The target was the Skp1-related protein of Meloidogyne.

Target sequence: MVINKVLLVSNDNEQFEVDRGIIRLSSVLNDIFKDVGMDEPGGSDNTETVPLADVDGVILRKVIEWCERHKDDPPNKNYSEFSSWDDEFLKMDRSTLFEIILAANYLGIDGLMTVVCNKVGDILRGKSVEGIKDLFNMRI

Starting binder: MKRKVTEEQRNYVAAYVELQGIDEPVEDVLEELTDEEIEEYAELMKIILGNPLFYLVFRQVVLKQ

In silico complex, binder last:
């Protein structure tokens, strides 16, 4: 089976074209498309669409931005060592960080999960247990 | 007389120690806390670890998974 284009569609119907490099970063997408040829010469106009019911376009755009930056990384890169680019990327409000964690978990993007979870871990250090509850909006 | 710490309480305090990056063995931290503080920390950590979003962070930061 050969396809020309893969589109990720957010829950608010924003469409994002992704290439093999981005697909490879996501275990979920890679499992779907690992046996599929892409960008084959003489292929038909065959577009595959992956609807992402729980990810809005704002969050999916950020996820894809991170993937675009990192798709050429070596396979065994240690994402626990933040780059200056990752530091800047992670300057966002806490609700956005949490939504990205959920999206990275859903898509199986281990590198992104590592950097965002470690950022939240840094935010947690030095907070009282009450401060942690407030951060996650937990009720006692 | 100081009450014995349950294994459950010890495990929750250990999770807190690891999360905070406290450079002390959990046994030493437990000796520094009152019985009331141990109960409070263990109960609050139990609630926090029940949150699915927090658990994802905990799994990555503490369990390295």
């Amino acid at each position: 089976m050969v396809i020309n284009k893969v589109l990720l569609v957010s829950n608010d119907n924003e469409q994002f074209e992704v290439d093999r490099g981005i697909i490879r970063l996501s275990s979920v997408l890679n499992d779907i498309f690992k046996d599929v040829g892409m960008d084959e010469p003489g292929g038909s106009d065959n577009t595959e669409t992956v609807p992402l019911a729980d990810v809005d376009g704002v969050i999916l755009r950020k996820v894809i931005e991170w993937c675009e930056r990192h798709k050429d990384d070596p396979p065994n890169k240690n994402y626990s060592e933040f780059s200056s680019w990752d530091d800047e990327f992670l300057k966002m409000d806490r609700s956005t960080l949490f939504e990205i964690i959920l999206a990275a978990n859903y898509l199986g993007i281990d590198g992104l999960m590592t950097v965002v979870c470690n950022k939240v871990g840094d935010i947690l250090r030095g907070k009282s247990v009450e401060g942690i509850k407030d951060l996650f909006n937990m009720r006692i | 007389m100081k009450r014995k710490v349950t294994e459950e309480q010890r495990n929750y305090v250990a999770a807190y120690v690891e999360l905070q990056g406290i450079d002390e063995p959990v046994e030493d931290v437990l000796e520094e806390l009152t019985d009331e503080e141990i109960e409070e920390y263990a109960e609050l950590m139990k609630i926090i670890l029940g949150n699915p979003l927090f658990y994802l962070v905990f799994r990555q930061v503490v369990l390295k998974q």

Every structure and every effect on binding described here came from computation, not from experiment.

## Mutant 1: Pro52Lys

Pro52, in the binder's fourth helix, had no lasting contact with the target. With lysine in its place, the binder was predicted to bind better, and this mutant became the working design. Lys52 only grazed target Asn105, while contacts shifted along binder helices 1 and 3, so the benefit may have come from a changed seating of the binder.

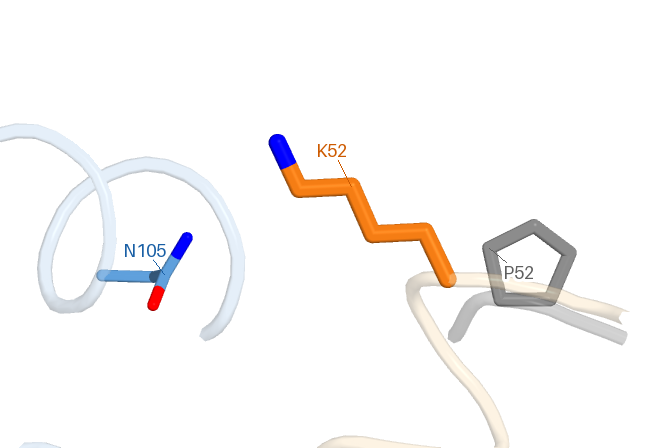
Pro52Lys beside target Asn105, with the old side chain gray, the new one orange and the target's residues blue. Throughout, dashed lines are the polar contacts of just the one model drawn; the text counts only contacts that most of the models share.

## Mutant 2: Leu19Lys

In binder helix 1, Leu19 rested against target Leu124. The lysine mutant was predicted to bind far worse and could not be placed reliably on the target. A charged side chain probably made a poor partner for the target's nonpolar leucine.

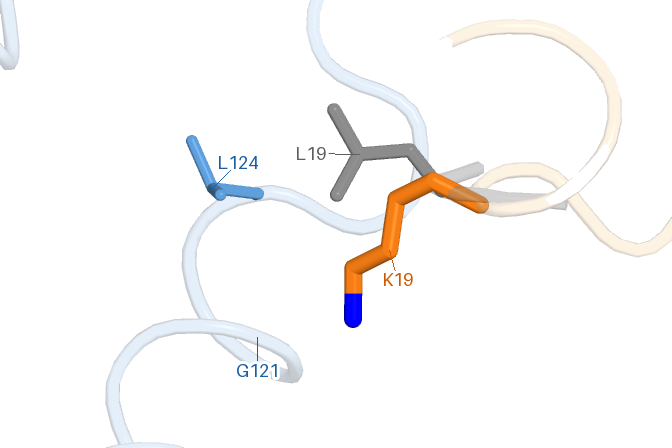
Leu19Lys with target Gly121 and Leu124.

## Mutant 3: Lys2Ala

Lys2 lay in a loop near the binder's amino terminus, with no regular partner on the target. Alanine left predicted binding essentially unchanged and was not kept. It did not engage the target either, which suggested that this position contributed little to recognition.

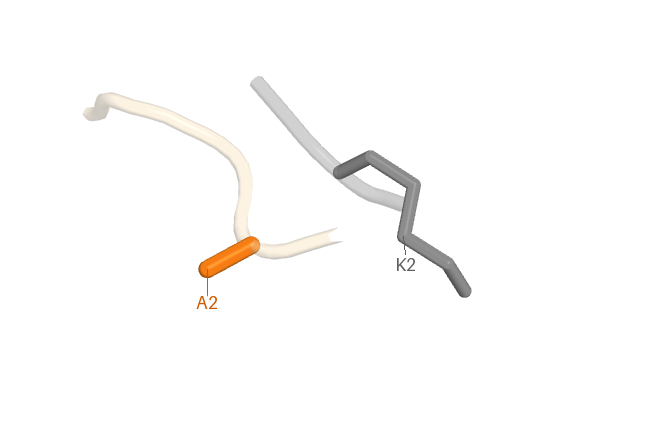
Lys2Ala, with the old binder laid onto the new pose and no target residue near enough to draw.

## Mutant 4: Leu19Asp

Aspartate replaced binder Leu19, the partner of target Leu124. Predicted binding was much worse, and no dependable complex emerged. Burying a carboxylate against a hydrocarbon surface strips away its water without compensation, a likely cost here.

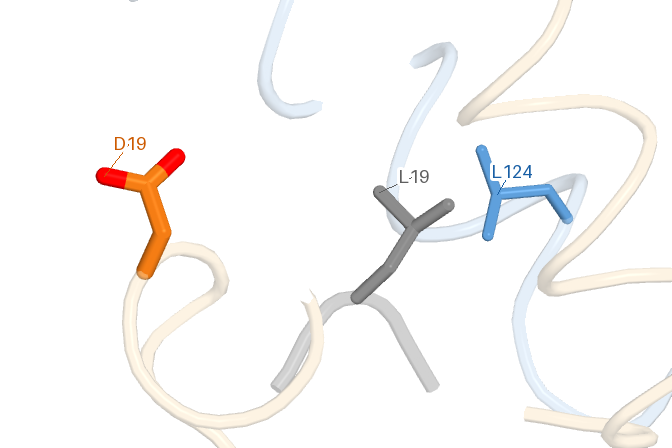
Leu19Asp laid onto the working design's pose, beside target Leu124.

## Mutant 5: Ile48Glu

Ile48, in binder helix 3, lightly brushed target Ile132 and Met138. With glutamate there, the binder was expected to bind far worse, and its position on the target became uncertain. Light as the old contacts were, these nonpolar surroundings apparently could not accommodate an acid.

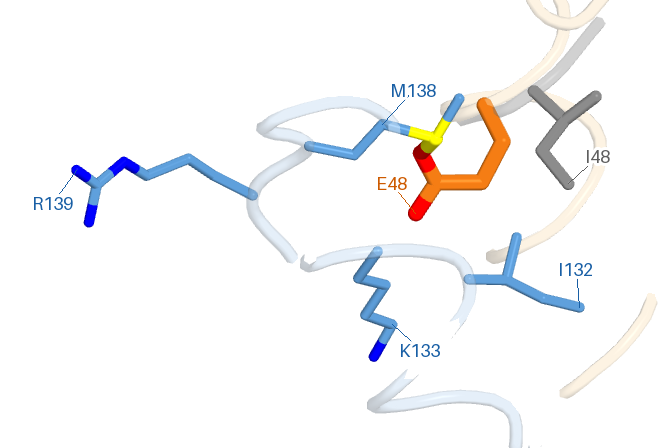
Ile48Glu among target Ile132, Lys133, Met138 and Arg139.

## Mutant 6: Arg59Gln and Gln60Asp

Two neighbors in binder helix 4 changed together: Arg59, which had no consistent target contact, and Gln60, which lay against target Thr114 and Cys117. The mutant was predicted to bind far worse and gave no trustworthy pose. The shorter, charged aspartate may have failed to cover the same surface, although its effect could not be separated from the loss of arginine.

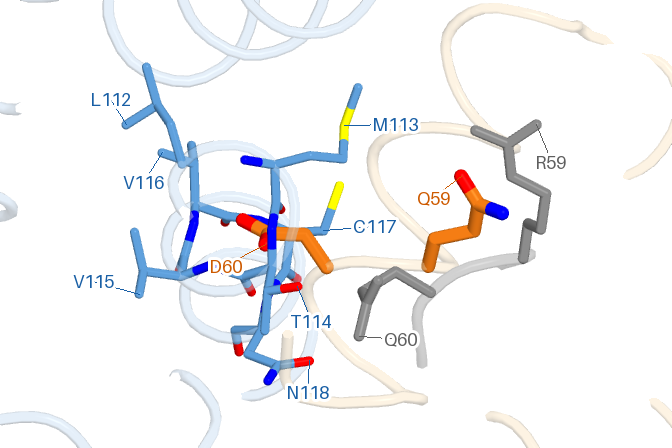
Arg59Gln and Gln60Asp laid onto the working design's pose, near target Thr114 and Cys117.

## Mutant 7: Tyr16Phe and Leu19Ala

In binder helix 1, Tyr16 skimmed target Lys127 and Ile132, while Leu19 met target Leu124. Removing the tyrosine's hydroxyl and trimming the leucine to alanine made predicted binding much worse, with no well-defined complex. Alanine was plausibly too short to reach Leu124, but neither mutation was tried alone.

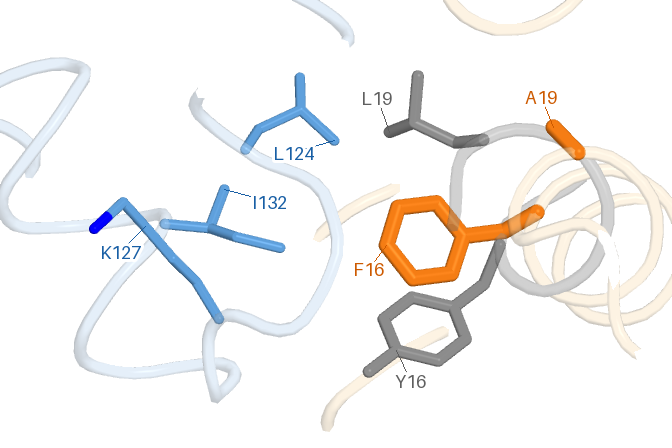
Tyr16Phe and Leu19Ala laid onto the working design's pose, with target Leu124, Lys127 and Ile132.

## Mutant 8: Ile47Ala

Ile47, in binder helix 3, leaned on target Met138. The alanine mutant was predicted to bind better and became the working design. Ala47 made only glancing contact with target Ile140, but binder Asn51, Lys52 and Phe54 now reached target Met138, Leu102 and Ile132, respectively. Binder Glu40 also lost its close approach to the like-charged target Glu130. Removing bulk may have let the neighboring residues settle more favorably.

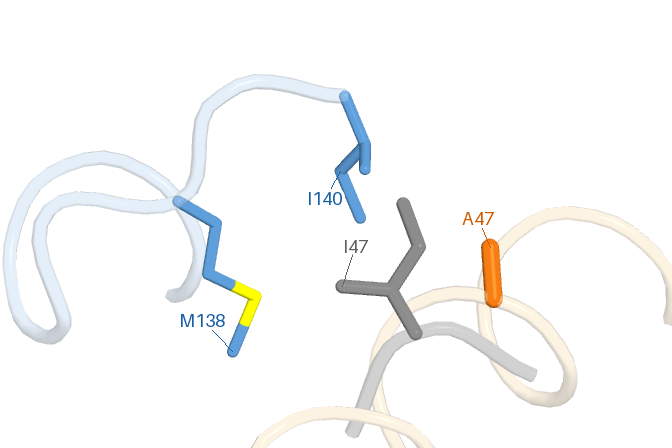
Ile47Ala with target Met138 and Ile140.

## Mutant 9: Leu19Tyr and Gln60Phe

Aromatic residues replaced binder Leu19, which touched target Leu124, and binder Gln60, which lay against target Thr114 and Cys117 and hydrogen-bonded to the threonine. This mutant was predicted to bind far worse, and its placement was unreliable. Phenylalanine's side chain cannot supply that hydrogen bond, though either ring might also have fitted badly.

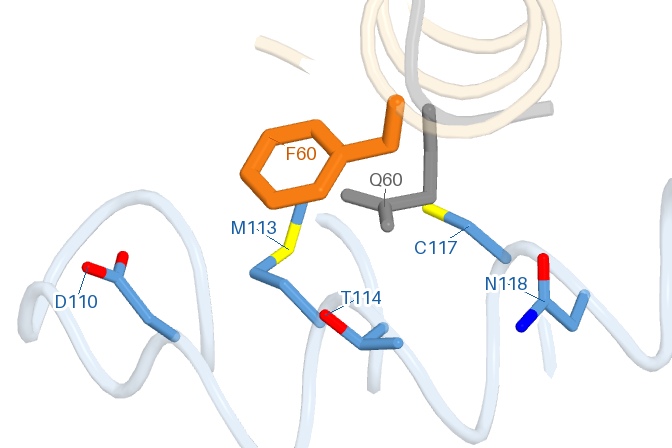
Gln60Phe near target Met113, Thr114 and Cys117.

## Mutant 10: Asn51His

Asn51, in the loop before binder helix 4, contacted target Met138. Histidine there was predicted to make binding worse. The ring retained Met138 and added target Phe136, so the contacts did not explain the decline.

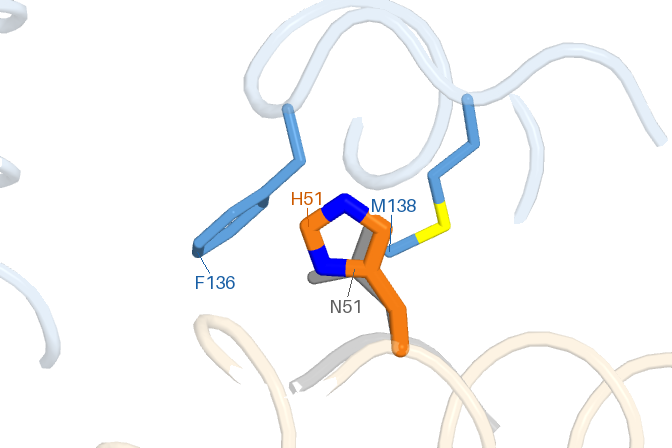
Asn51His beside target Phe136 and Met138.

## Mutant 11: Ala47Ser

Binder Ala47, just within reach of target Ile140, became serine. The mutant was expected to bind worse, and Ser47 held no persistent target contact. Since alanine had also outperformed isoleucine, the position seemed to prefer a side chain both small and nonpolar.

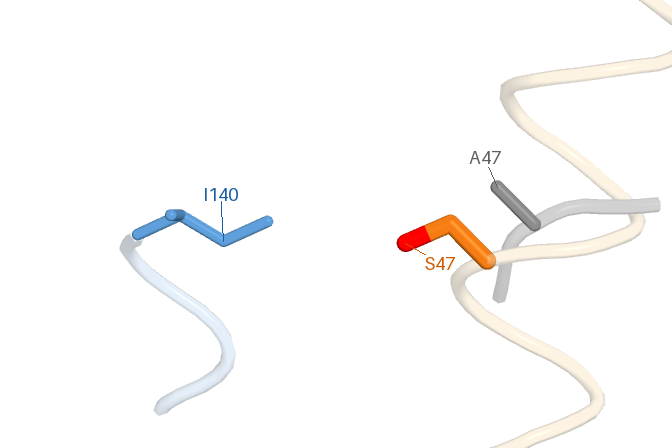
Ala47Ser with target Ile140.

## Mutant 12: Leu19Phe

Phenylalanine took the place of binder Leu19 against target Leu124. Modelled binding became far worse. Phe19 still met Leu124 and formed a hydrogen bond between its backbone and that of target Gly126, but binder Asn51 and Phe54 lost target Met138, and Phe54 also lost target Ile132. Accommodating the ring may have disturbed packing elsewhere.

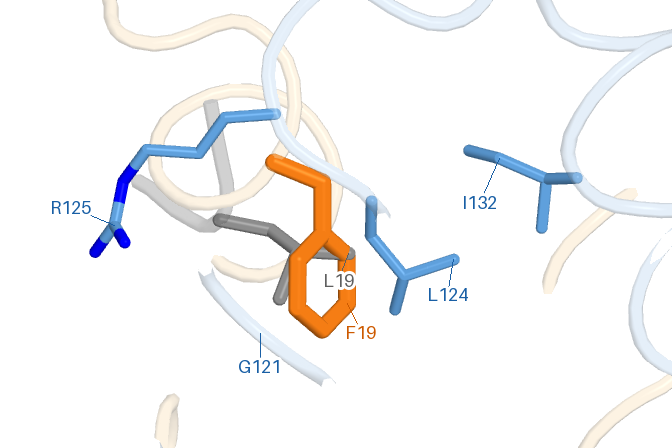
Leu19Phe among target Gly121, Leu124, Arg125 and Ile132.

## Mutant 13: Leu19Ile

Binder Leu19, still paired with target Leu124, was exchanged for its isomer isoleucine. The mutant was predicted to bind worse, although that contact survived and binder Ala47 gained packing against target Ile140. Isoleucine branches closer to the backbone, so shape probably mattered here as well as hydrophobicity.

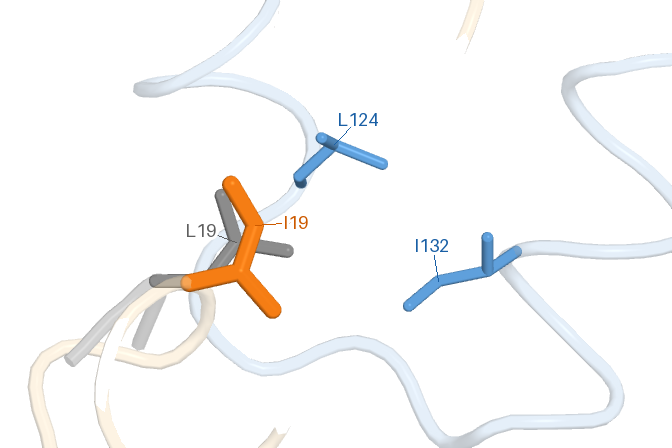
Leu19Ile with target Leu124 and Ile132.

## Mutant 14: Ile48Met

Binder Ile48 by now sat against target Ile132, Lys133 and Met138. Methionine gave better predicted binding and entered the working design. Met48 contacted target Phe136 and Met138, and binder Glu40 and Tyr41 gained target Val129, although binder Phe54 lost some packing. A flexible, nonpolar chain likely reached further along this hydrophobic patch without the penalty of glutamate's charge.

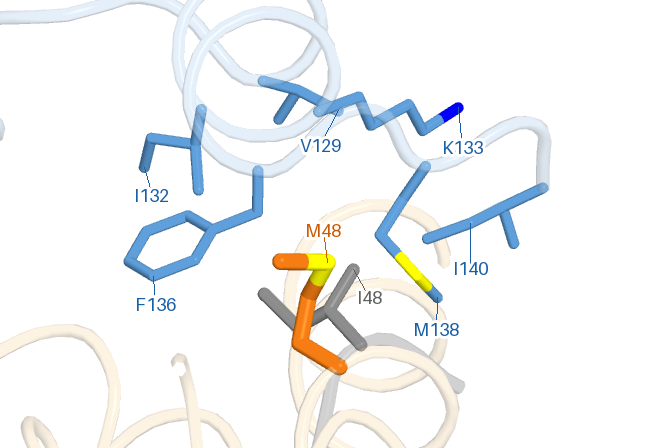
Ile48Met near target Ile132, Lys133, Phe136 and Met138.

## Mutant 15: Leu19Tyr

Binder Leu19 touched target Leu124 and now made a backbone hydrogen bond to target Arg125. Tyrosine, introduced alone this time, was predicted to bind worse. Tyr19 reached target Leu124 and Ile132, and binder Glu18 formed a salt bridge with Arg125. However, binder Gln20 lost its hydrogen bond to target Gly126, and binder Glu40 and Tyr41 left target Val129, losses that perhaps outweighed the gains.

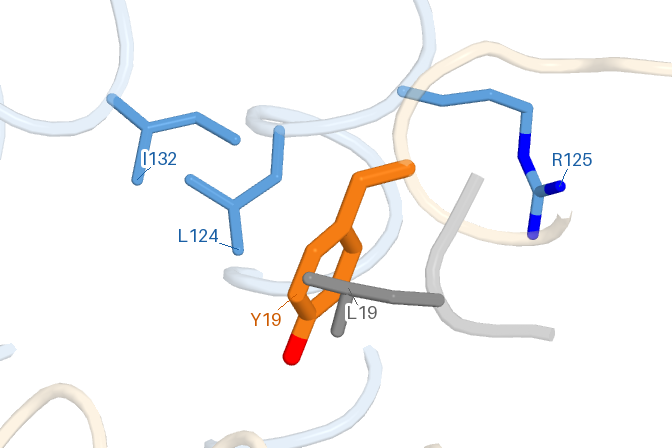
Leu19Tyr with target Leu124, Arg125 and Ile132.

## Mutant 16: Gln20Asn

Gln20, in binder helix 1, hydrogen-bonded to the backbone of the target loop at Gly126 and Lys127. Shortening it to asparagine made computed binding worse. Asn20 merely brushed those residues, presumably because its amide, on a chain one methylene shorter, could no longer bridge the gap.

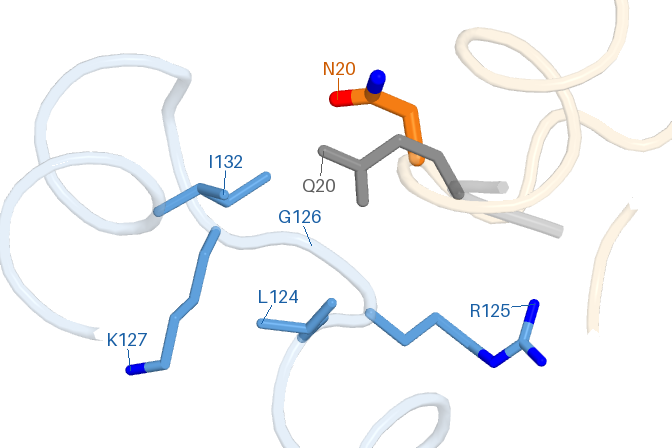
Gln20Asn beside target Arg125, Gly126 and Lys127.

## Mutant 17: Leu44Phe and Val61Ile

Leu44, in binder helix 3, lay against target Val129 and Lys133, while Val61, in helix 4, only skimmed target Cys117, Asn118, Gly121 and Arg125. The double mutant was predicted to bind better and became the working design. Phe44 kept the leucine's partners and added target Ile132, and Ile61 settled onto Cys117. Binder Arg59 also gained a hydrogen bond to target Asn105. The larger nonpolar side chains probably filled the interface more fully, but neither could be credited alone.

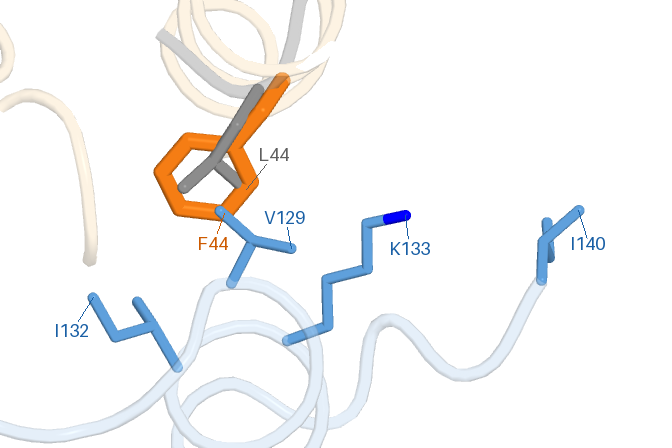
Leu44Phe among target Val129, Ile132, Lys133 and Ile140.

## Mutant 18: Leu19Phe

In the updated working design, phenylalanine again replaced binder Leu19 opposite target Leu124. The mutant was predicted to bind far worse. The ring kept that contact, but binder Met48, Val57 and Arg59 lost their links to target Lys133, Phe136 and Asn105, respectively. As before, a local misfit seemed to spread across the interface.

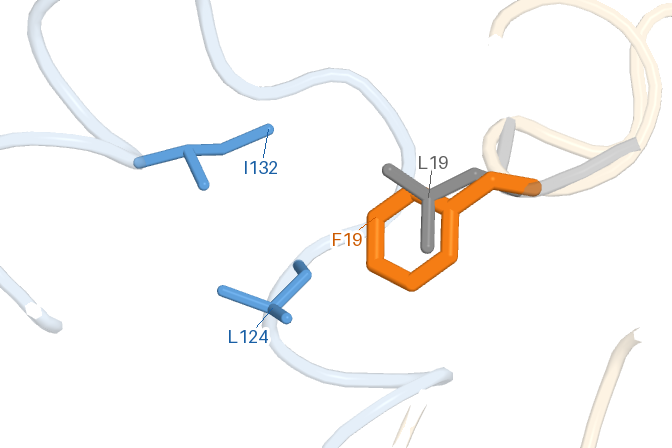
Leu19Phe with target Leu124 and Ile132.

## Mutant 19: Leu53Tyr and Phe54Leu

In binder helix 4, Leu53 nestled among target Phe98, Ile101, Leu102 and Phe136, and Phe54 also touched Phe136. Changing them to tyrosine and leucine made predicted binding much worse. Tyr53 hydrogen-bonded to target Glu99 but gave up Ile101 and Phe136, Leu54 met Phe98 and Phe136, and binder Met48 lost its packing. The new polar bond probably could not repay the disrupted hydrophobic cluster, though each mutation's share remained unknown.

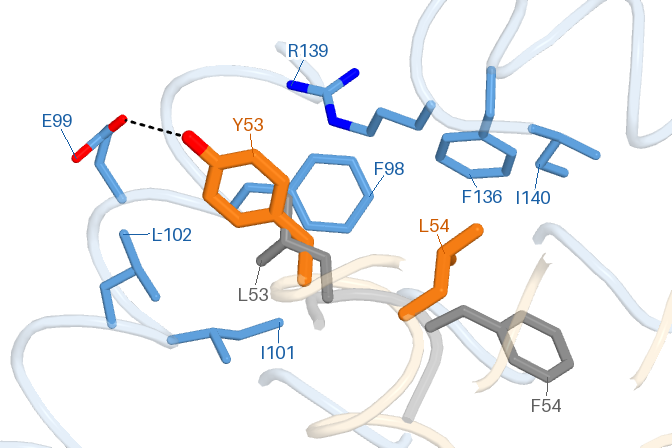
Leu53Tyr and Phe54Leu near target Phe98, Glu99, Ile101, Leu102 and Phe136.

## The final design

Mutant 17 was the best overall. It carried Leu44Phe, Ile47Ala, Ile48Met, Pro52Lys and Val61Ile, had a confidently modelled interface, and was predicted to bind far better than the starting binder.

Final binder: MKRKVTEEQRNYVAAYVELQGIDEPVEDVLEELTDEEIEEYAEFMKAMLGNKLFYLVFRQIVLKQ

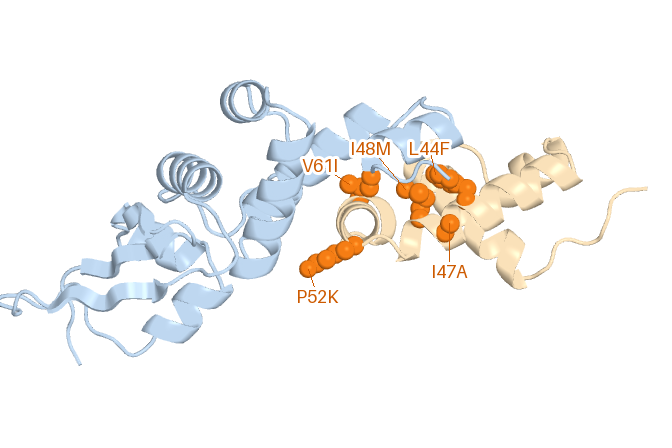
The final complex, with the target pale blue, the binder pale orange and the side chains that differ from the start shown as orange spheres.

## What the predictions favored

The predictions favored a largely nonpolar surface spread over binder helices 1, 3 and 4. Helix 1 did best with leucine at position 19 against target Leu124, and with glutamine at 20, long enough to reach the target loop's backbone. Helix 3 favored a small nonpolar residue at 47 and methionine at 48, against target Phe136 and Met138. Phenylalanine at 44 and isoleucine at 61 helped as a pair.

In helix 4, the best model set binder Leu53, Phe54, Leu56 and Val57 against the target's hydrophobic surface around Phe98, Ile101, Val120 and Phe136, with binder Gln60 hydrogen-bonded to target Thr114. Lysine was preferred to proline at 52.

The predictions argued against charge, aromatic rings or altered branching at binder position 19, an acid at 48, serine at 47, histidine at 51 and a shorter amide at 20. They also disfavored the paired changes that replaced Gln60, or Leu53 and Phe54. A new contact was no guarantee of better predicted binding, particularly when established packing was lost along with it.